# Antibody Fv design against a DUF1922 domain-containing protein

This site posed a mixed chemical problem: lysines and arginines lay beside exposed hydrophobic side chains, so a binder had to accommodate positive charge while covering nonpolar surface. The target was a DUF1922 domain-containing protein from Candidatus Bathyarchaeota archaeon. All structures and binding changes described here were computational predictions, not experimental observations.

Target sequence: MKASSRKRYGIFRCRKCGGFNLAQLNFKTKTCPYCGARNSLSKVKFLAYASTWRAASEAVRRLKRLNK

Starting Fv: VH: QVQLVQSGAEVKKPGASVKVSCKASGYTSNEDIIQWVRQAPGQGLEWMGEILPALGITEYTENFKDRVTMTRDTSTSTVYMELSSLRSEDTAVYYCARYIFSPNGRSMTVVWGQGTLVTVSS VL: DIQMTQSPSSLSASVGDRVTITCGASENILEKLNWYQQKPGKAPKLLIYGADTLADGVPSRFSGSGSGTDFTLTISSLQPEDFATYYCQNDHGGTSTFGQGTKVEIK

Modelled complex:
Amino acid sequence: MKASSRKRYGIFRCRKCGGFNLAQLNFKTKTCPYCGARNSLSKVKFLAYASTWRAASEAVRRLKRLNK
Amino acid sequence: QVQLVQSGAEVKKPGASVKVSCKASGYTSNEDIIQWVRQAPGQGLEWMGEILPALGITEYTENFKDRVTMTRDTSTSTVYMELSSLRSEDTAVYYCARYIFSPNGRSMTVVWGQGTLVTVSS
Amino acid sequence: DIQMTQSPSSLSASVGDRVTITCGASENILEKLNWYQQKPGKAPKLLIYGADTLADGVPSRFSGSGSGTDFTLTISSLQPEDFATYYCQNDHGGTSTFGQGTKVEIK
């Protein structure tokens, strides 16, 4: 059967500027909103995963507060 | 010049627990992933799990999820791996490894600790 | 968990030879595949991440290719310092697994 939990979102650092990015895992790329770099999701190291946009957004906000 | 220094070798009896520390020097960031990998004598590498110290988020492989706990102390730049209910087959060198991105995010490397030998014998 | 199968388990080659090591994943891992080099008594060293991207400080004779389930590490001209065991690592889906390793011996 299918897995009981499905992660839809991942958090990673942009390969160009290091900014925290939130991406949907079913897409191939994510354009960084800070520097405009296109990041290949097949190659990035995800720092954390989440099942919902809300949980992923909260994780990004927490990482940004810690990274002054 | 990031370096990871692990705690010293341990000798344990079956059924005991061991807690290995991994301290980073030469920086203060808590947003890098720290993974734990072990290697039994003459064997290959076995991934155990990882921790994101900034958030305390962990992932464990199925083989270890019921016996391993990874924690962090961000004030000392130290992470810990605790393995319980030790068996003789847990005899191995335990490594911590840190994923590090360059400041501009263009490249990545992995820095490894020196390894900690844990011997489990009766 | 995703199984990672390396081939061959060991090989012997001469300095200057082209060496190829393969790694197969039991399911699609996109390009989330790392290659490591390990010498006896030492911690592993990252060679390749994201299937094909050289890590900092790695000589250009090392290259990686593949996506999905089939991956290859190539050493274009083997050097004496390349005697080591090589591991692939799946980095897909939040957990990870290593291949069983390939020992490269220099004749």

HC and LC mark the binder's heavy and light chains, each numbered sequentially; residues without a chain label belong to the target. Initially, HC E31 formed a salt bridge with R13, HC E50 and LC D91 with K45, HC E59 with K7, and LC D52 with K43. HC I33 and HC L52 lay against L47, and HC L55 against a target helix. Each step was built on, and compared with, the best design so far.

## Step 1: LC K32→Y and LC T53→D

With LC K32→Y and LC T53→D, predicted affinity increased. In CDR-L1, the lysine had hydrogen-bonded to the backbone of L41, S42 and V44. The tyrosine gave up those bonds and packed against L41, S42 and F46. In CDR-L2, the threonine had only grazed K43, whereas the aspartate formed a salt bridge with it.

Both substitutions were kept. Reducing the binder's positive charge plausibly suited this basic surface, but the pose also shifted, and neither could be credited alone.

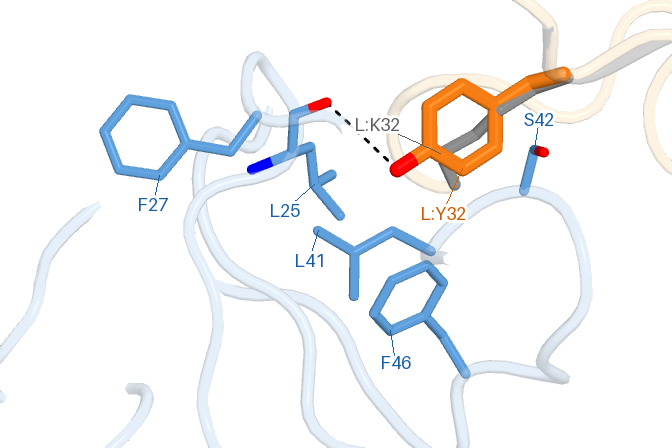
LC K32→Y near L41, S42 and F46, with the old binder laid onto the new pose (old side chain gray, new orange, target residues blue). The close-ups each come from a single predicted structure, whose polar contacts are dashed; the text goes by what most predictions agree on, which may be fewer bonds.

## Step 2: HC E31→F

HC E31→F, in CDR-H1, was favored by the calculation and carried forward. The glutamate had paired with R13, hydrogen-bonded to N67 and touched F20. Phenylalanine lost the polar bonds but lay against F20, L63, L66 and N67. Covering this largely hydrophobic patch was apparently worth more than the salt bridge.

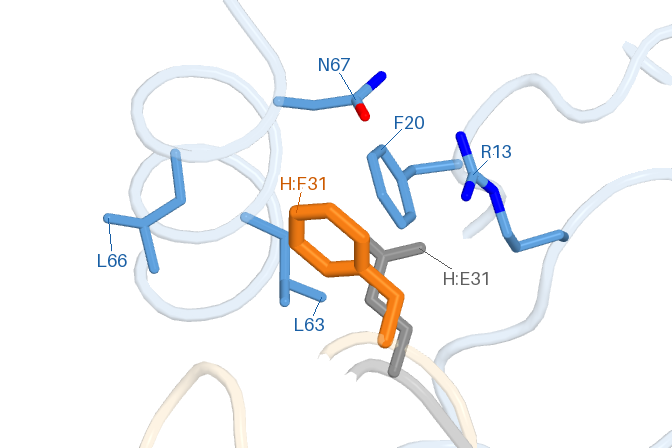
HC E31→F with R13, F20, L63, L66 and N67.

## Step 3: HC I33→P and HC R106→E

HC I33→P with HC R106→E made binding more likely, by the model, and both were retained. Proline in CDR-H1 rested on K45 and L47, as isoleucine had, and the CDR-H3 glutamate kept the arginine's backbone hydrogen bond to R15. Elsewhere, LC I2 and LC H92 engaged R6, while LC D91 lost its salt bridge to K45.

The unchanged local contacts did not explain the gain. A stiffer loop or less repulsion near R15 may have contributed.

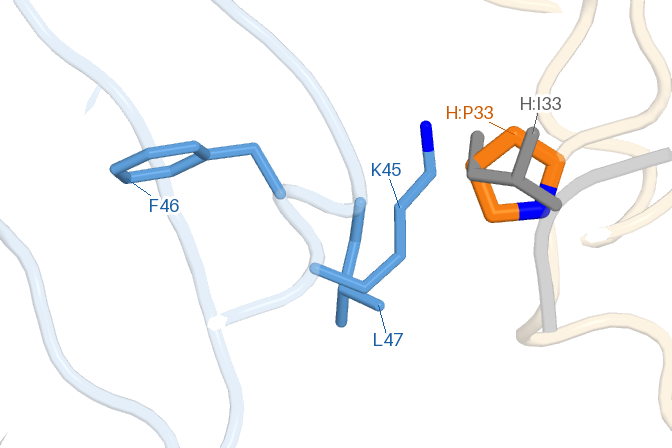
HC I33→P beside K45, F46 and L47.

## Step 4: LC L30→I and LC D53→R

After LC L30→I and LC D53→R, predicted affinity fell sharply, and the pair was discarded. The binder took a different pose, in which LC position 30 touched R38 instead of N26. The arginine, replacing a salt-bridge partner of K43, ended up against the like-charged K16. Charge reversal was the more obvious suspect, although it was not tested alone.

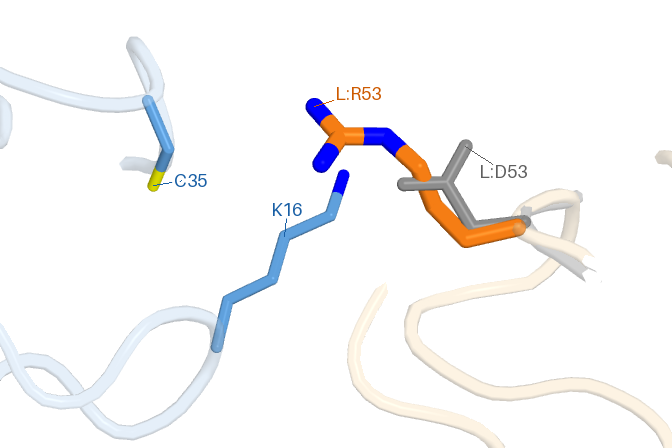
LC D53→R near K16 and C35, with the old binder laid onto the new pose.

## Step 5: HC L52→V and HC S107→Q

HC L52→V and HC S107→Q were strongly disfavored by the calculation and dropped. Valine still met L47, and glutamine, like serine, only brushed R15. However, CDR-H2 lost packing between HC L55 and A59, HC I57 and A48, and HC E59 and Y49. The shorter valine may have reseated that loop, though the substituted residues' own contacts offered little explanation.

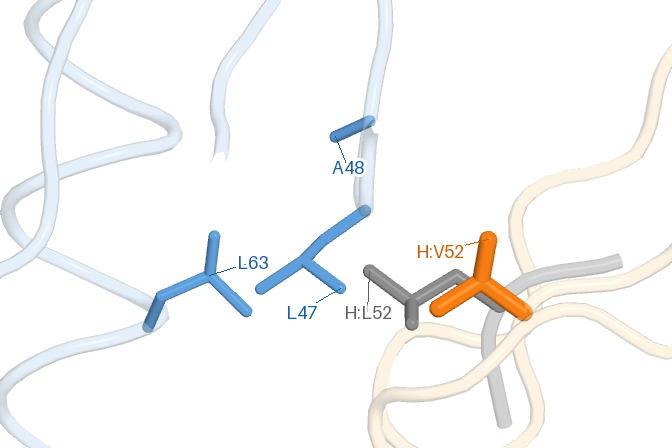
HC L52→V with L47, A48 and L63.

## Step 6: HC E50→I and LC E31→H

The variant with HC E50→I and LC E31→H was much less likely to bind, by the model, and was set aside. The CDR-H2 glutamate had formed a salt bridge with K45, whereas isoleucine found no stable contact. Histidine packed against S42, which LC E31 had only skimmed, and CDR-H2 lost contact with A48 and Y49. Removing two acids from a basic interface, including the partner of K45, probably cost more than the new packing returned.

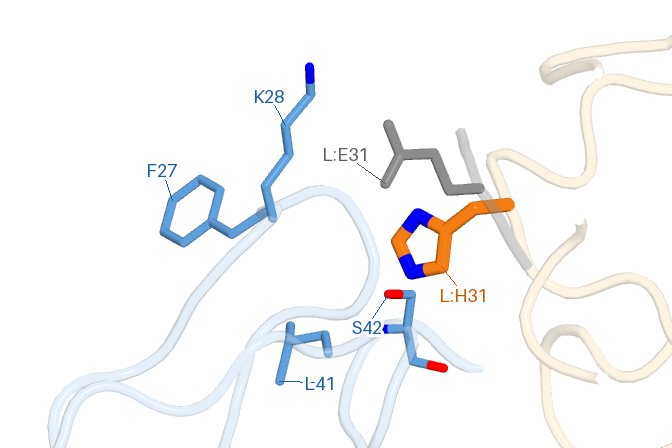
LC E31→H near F27, K28, L41 and S42.

## Step 7: HC L52→F and HC L55→I

HC L52→F and HC L55→I decreased predicted affinity and were not kept. The phenylalanine reached beyond L47 to A48 and Y49. The isoleucine stayed on R62 and L63 and gained a backbone hydrogen bond to R62, but left A59. The K45 salt bridge passed from HC E50 to HC D32, while HC P33 lost L47 and HC I57 lost A48. The ring's wider reach may have come at its neighbors' expense.

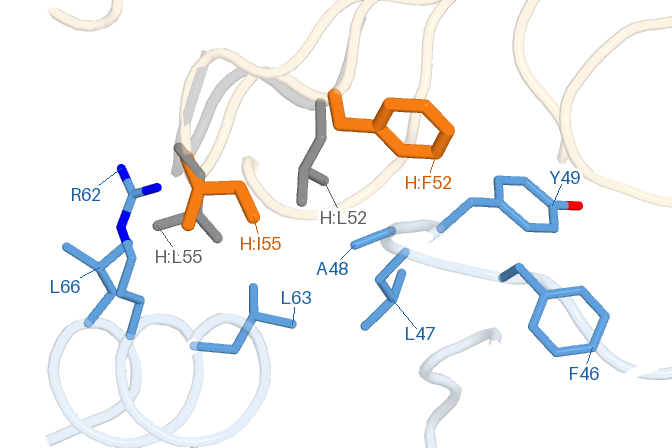
HC L52→F and HC L55→I with L47, A48, Y49, R62 and L63.

## Step 8: LC D52→S and LC D53→Y

Combining LC D52→S with LC D53→Y caused a large drop in predicted affinity, and both were rejected. Each aspartate had formed a salt bridge with K43, which neutral side chains could not do. The model could not place this variant reliably, so its contacts were unknown, but the result suggested that K43 needed nearby negative charge.

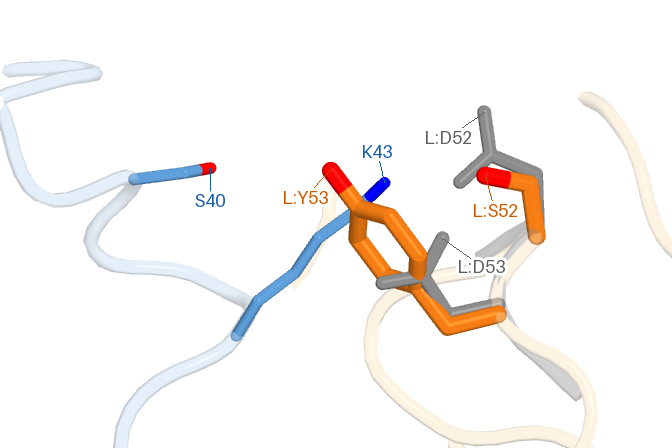
LC D52→S and LC D53→Y near S40 and K43, with the variant laid onto the earlier design's pose.

## Step 9: HC S102→R and LC H92→Y

The calculation favored HC S102→R with LC H92→Y, and this became the best design so far. In CDR-L3, histidine had hydrogen-bonded to R6 and the L25 backbone; tyrosine instead packed against L25. In CDR-H3, serine had made no lasting contact and arginine merely grazed R15, but neighboring HC F101 settled onto R13, C14 and G18. Better nonpolar packing was a plausible cause, with each substitution's share unresolved.

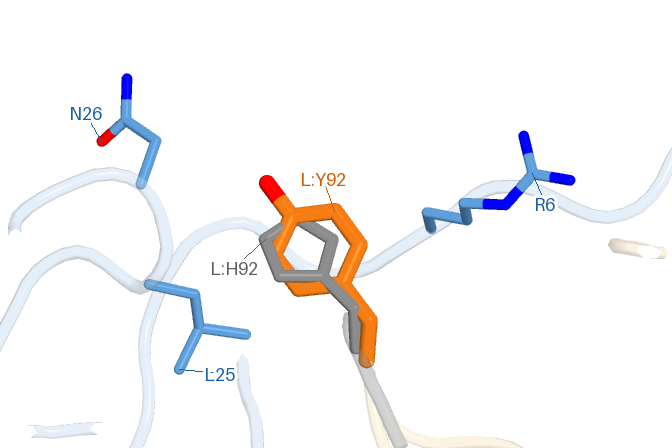
LC H92→Y with R6, L25 and N26.

## Step 10: HC F101→N and HC G105→R

HC F101→N and HC G105→R left predicted affinity about the same and were not adopted. Asparagine gave up the ring's packing on R13, C14 and G18 and only brushed K45. Arginine lost the glycine's backbone hydrogen bonds to R15, and HC N104 lost its bond to K16. That these losses cost so little suggested that this part of CDR-H3 was not decisive.

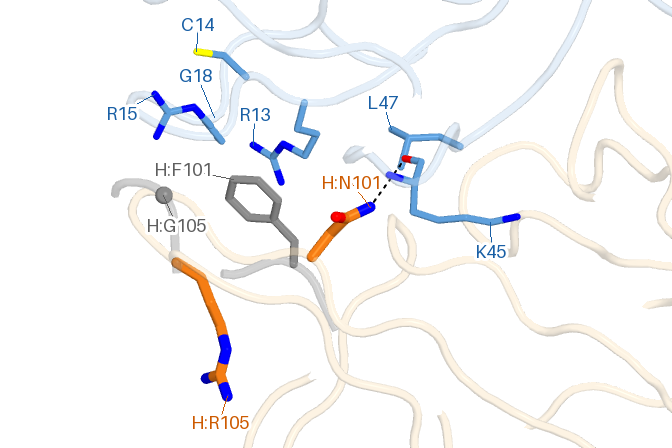
HC F101→N and HC G105→R near R13, C14, R15, G18 and K45.

## Step 11: HC F101→M and HC N104→H

With HC F101→M and HC N104→H, the model rated binding about equally likely, so the design stayed as it was. Methionine lay along R15, V44 and K45 rather than the phenylalanine's patch. Histidine, like asparagine, hydrogen-bonded to the backbone of R15 and K16. Main-chain bonding can survive a side-chain change, and the loop again appeared tolerant.

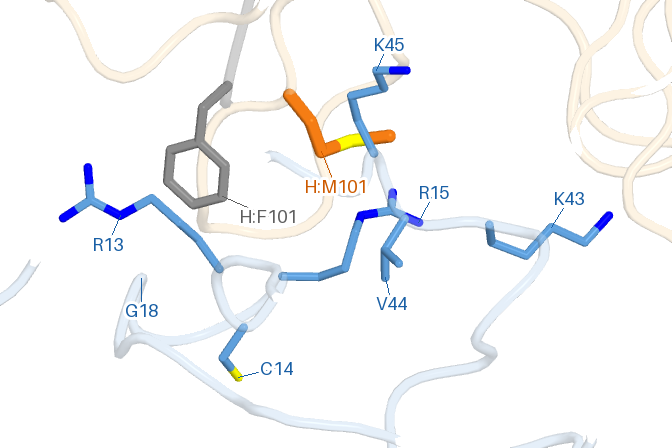
HC F101→M with R13, C14, R15, G18, V44 and K45.

## Step 12: HC P33→T

HC P33→T was essentially neutral in the calculation, and proline stayed. Threonine kept the contact with L47 but not with K45. Neither the proline ring nor its packing on K45 therefore seemed essential.

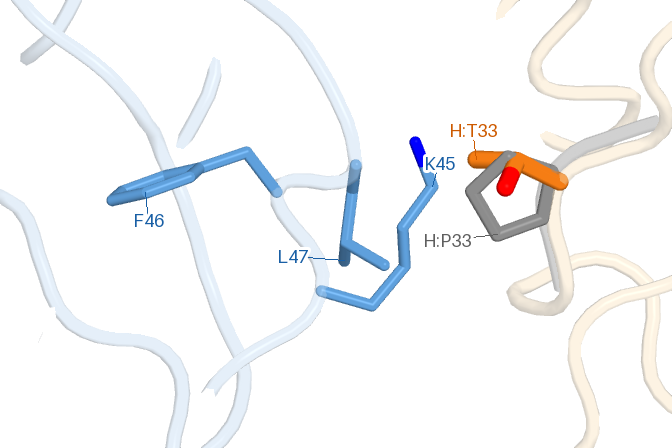
HC P33→T beside K45, F46 and L47.

## Step 13: HC F31→Q and HC L55→K

For HC F31→Q with HC L55→K, predicted affinity decreased steeply, and neither was kept. The phenylalanine had covered F20, L63, L66 and N67, and the leucine A59, R62 and L63. No dependable pose emerged. Polar replacements presumably suited this hydrophobic face poorly, and lysine would also have brought positive charge toward R62.

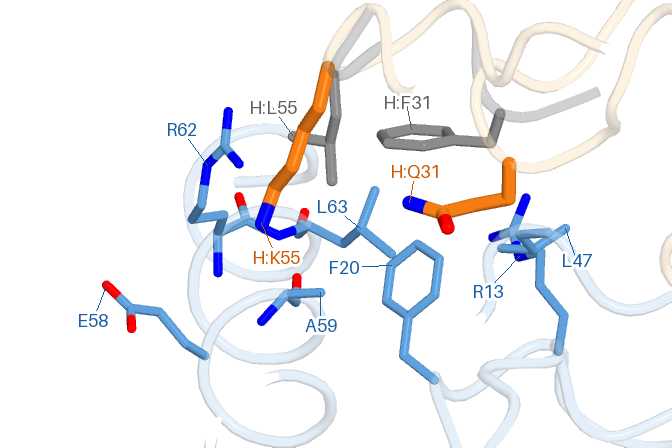
HC F31→Q and HC L55→K near F20, A59, R62 and L63, with the variant laid onto the earlier design's pose.

## Step 14: HC R102→K and LC Y32→F

HC R102→K and LC Y32→F made no appreciable difference to predicted affinity and were not carried forward. Lysine grazed R15 as arginine had. Phenylalanine preserved the packing on L41, S42 and F46 but lost a hydrogen bond that the tyrosine had by then formed with the L25 backbone. LC G93 also lost its backbone bond to K7. The ring seemed to matter more than its hydroxyl.

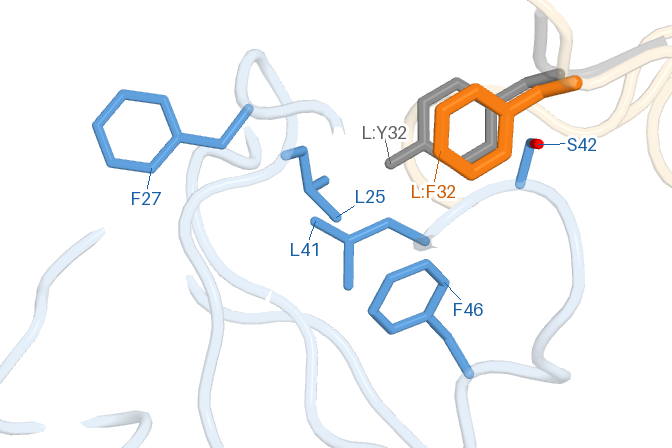
LC Y32→F with L25, L41, S42 and F46.

## Step 15: HC L55→Y and HC Y99→R

HC L55→Y together with HC Y99→R was heavily disfavored by the calculation and abandoned. The leucine had fitted against A59, R62 and L63, and the CDR-H3 tyrosine against K45. The variant's placement was too uncertain to read contacts from. Crowding at the helix or repulsion between the arginine and K45 could have been responsible.

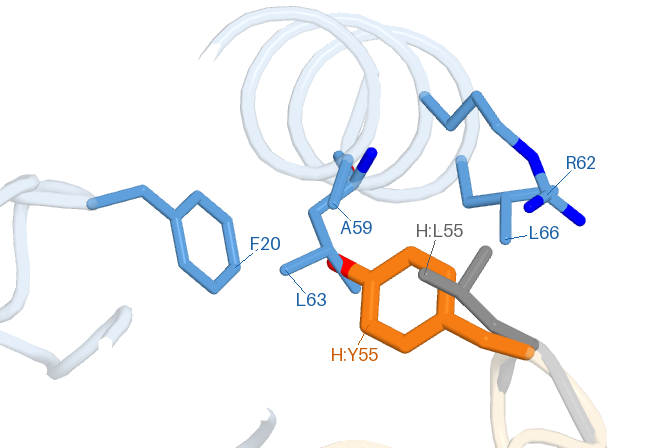
HC L55→Y near A59, R62, L63 and L66, with the variant laid onto the earlier design's pose.

## Step 16: HC Y99→A and LC D53→F

HC Y99→A and LC D53→F made binding far less likely, by the model, and were also discarded. Alanine removed the ring that had lain against K45, and phenylalanine removed an acid paired with K43. The model found no trustworthy pose, and either loss might have accounted for the result.

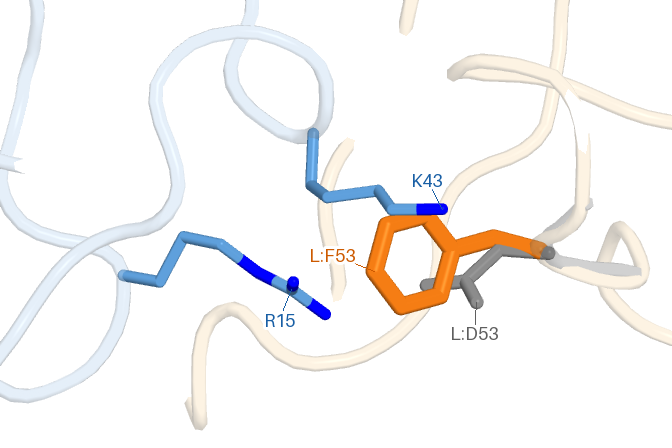
LC D53→F near R15 and K43, with the variant laid onto the earlier design's pose.

## The resulting design

The best design overall came from step 9. It carried HC E31→F, HC I33→P, HC S102→R, HC R106→E, LC K32→Y, LC T53→D and LC H92→Y. Its predicted affinity was far higher than the starting design's, and its interface was modelled with confidence.

Final Fv: VH: QVQLVQSGAEVKKPGASVKVSCKASGYTSNFDPIQWVRQAPGQGLEWMGEILPALGITEYTENFKDRVTMTRDTSTSTVYMELSSLRSEDTAVYYCARYIFRPNGESMTVVWGQGTLVTVSS VL: DIQMTQSPSSLSASVGDRVTITCGASENILEYLNWYQQKPGKAPKLLIYGADDLADGVPSRFSGSGSGTDFTLTISSLQPEDFATYYCQNDYGGTSTFGQGTKVEIK

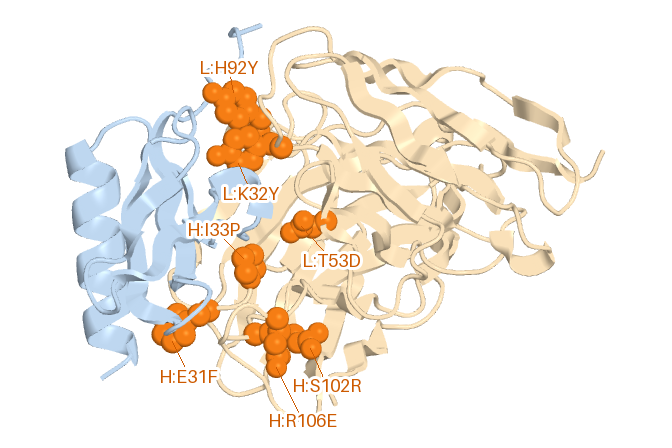
The whole final complex, with the target pale blue, the binder pale orange and side chains that differ from the start as orange spheres.

## What the predictions favored for this target

The predictions favored hydrophobic cover for the nonpolar patches. The clearest case was HC F31 over F20, L63 and L66, the only gain traced to a single substitution. Leucines at HC 52 and HC 55 suited L47 and the nearby helix, and every variant replacing either fared worse. LC 32 accepted tyrosine or phenylalanine against L41, S42 and F46, and LC Y92 covered L25.

Around the central lysines, the predictions favored acids: LC D52 and LC D53 at K43, and HC E50 at K45, with the HC Y99 ring alongside. HC 33 accepted proline or threonine, and HC 101, 102, 104 and 105 tolerated the replacements tried.

The changes to avoid were removing those acids or that ring, placing positive charge near K43 or K45, and putting polar side chains against the hydrophobic helix face. Every predicted loss came from paired substitutions, so these position-by-position warnings remained inferences.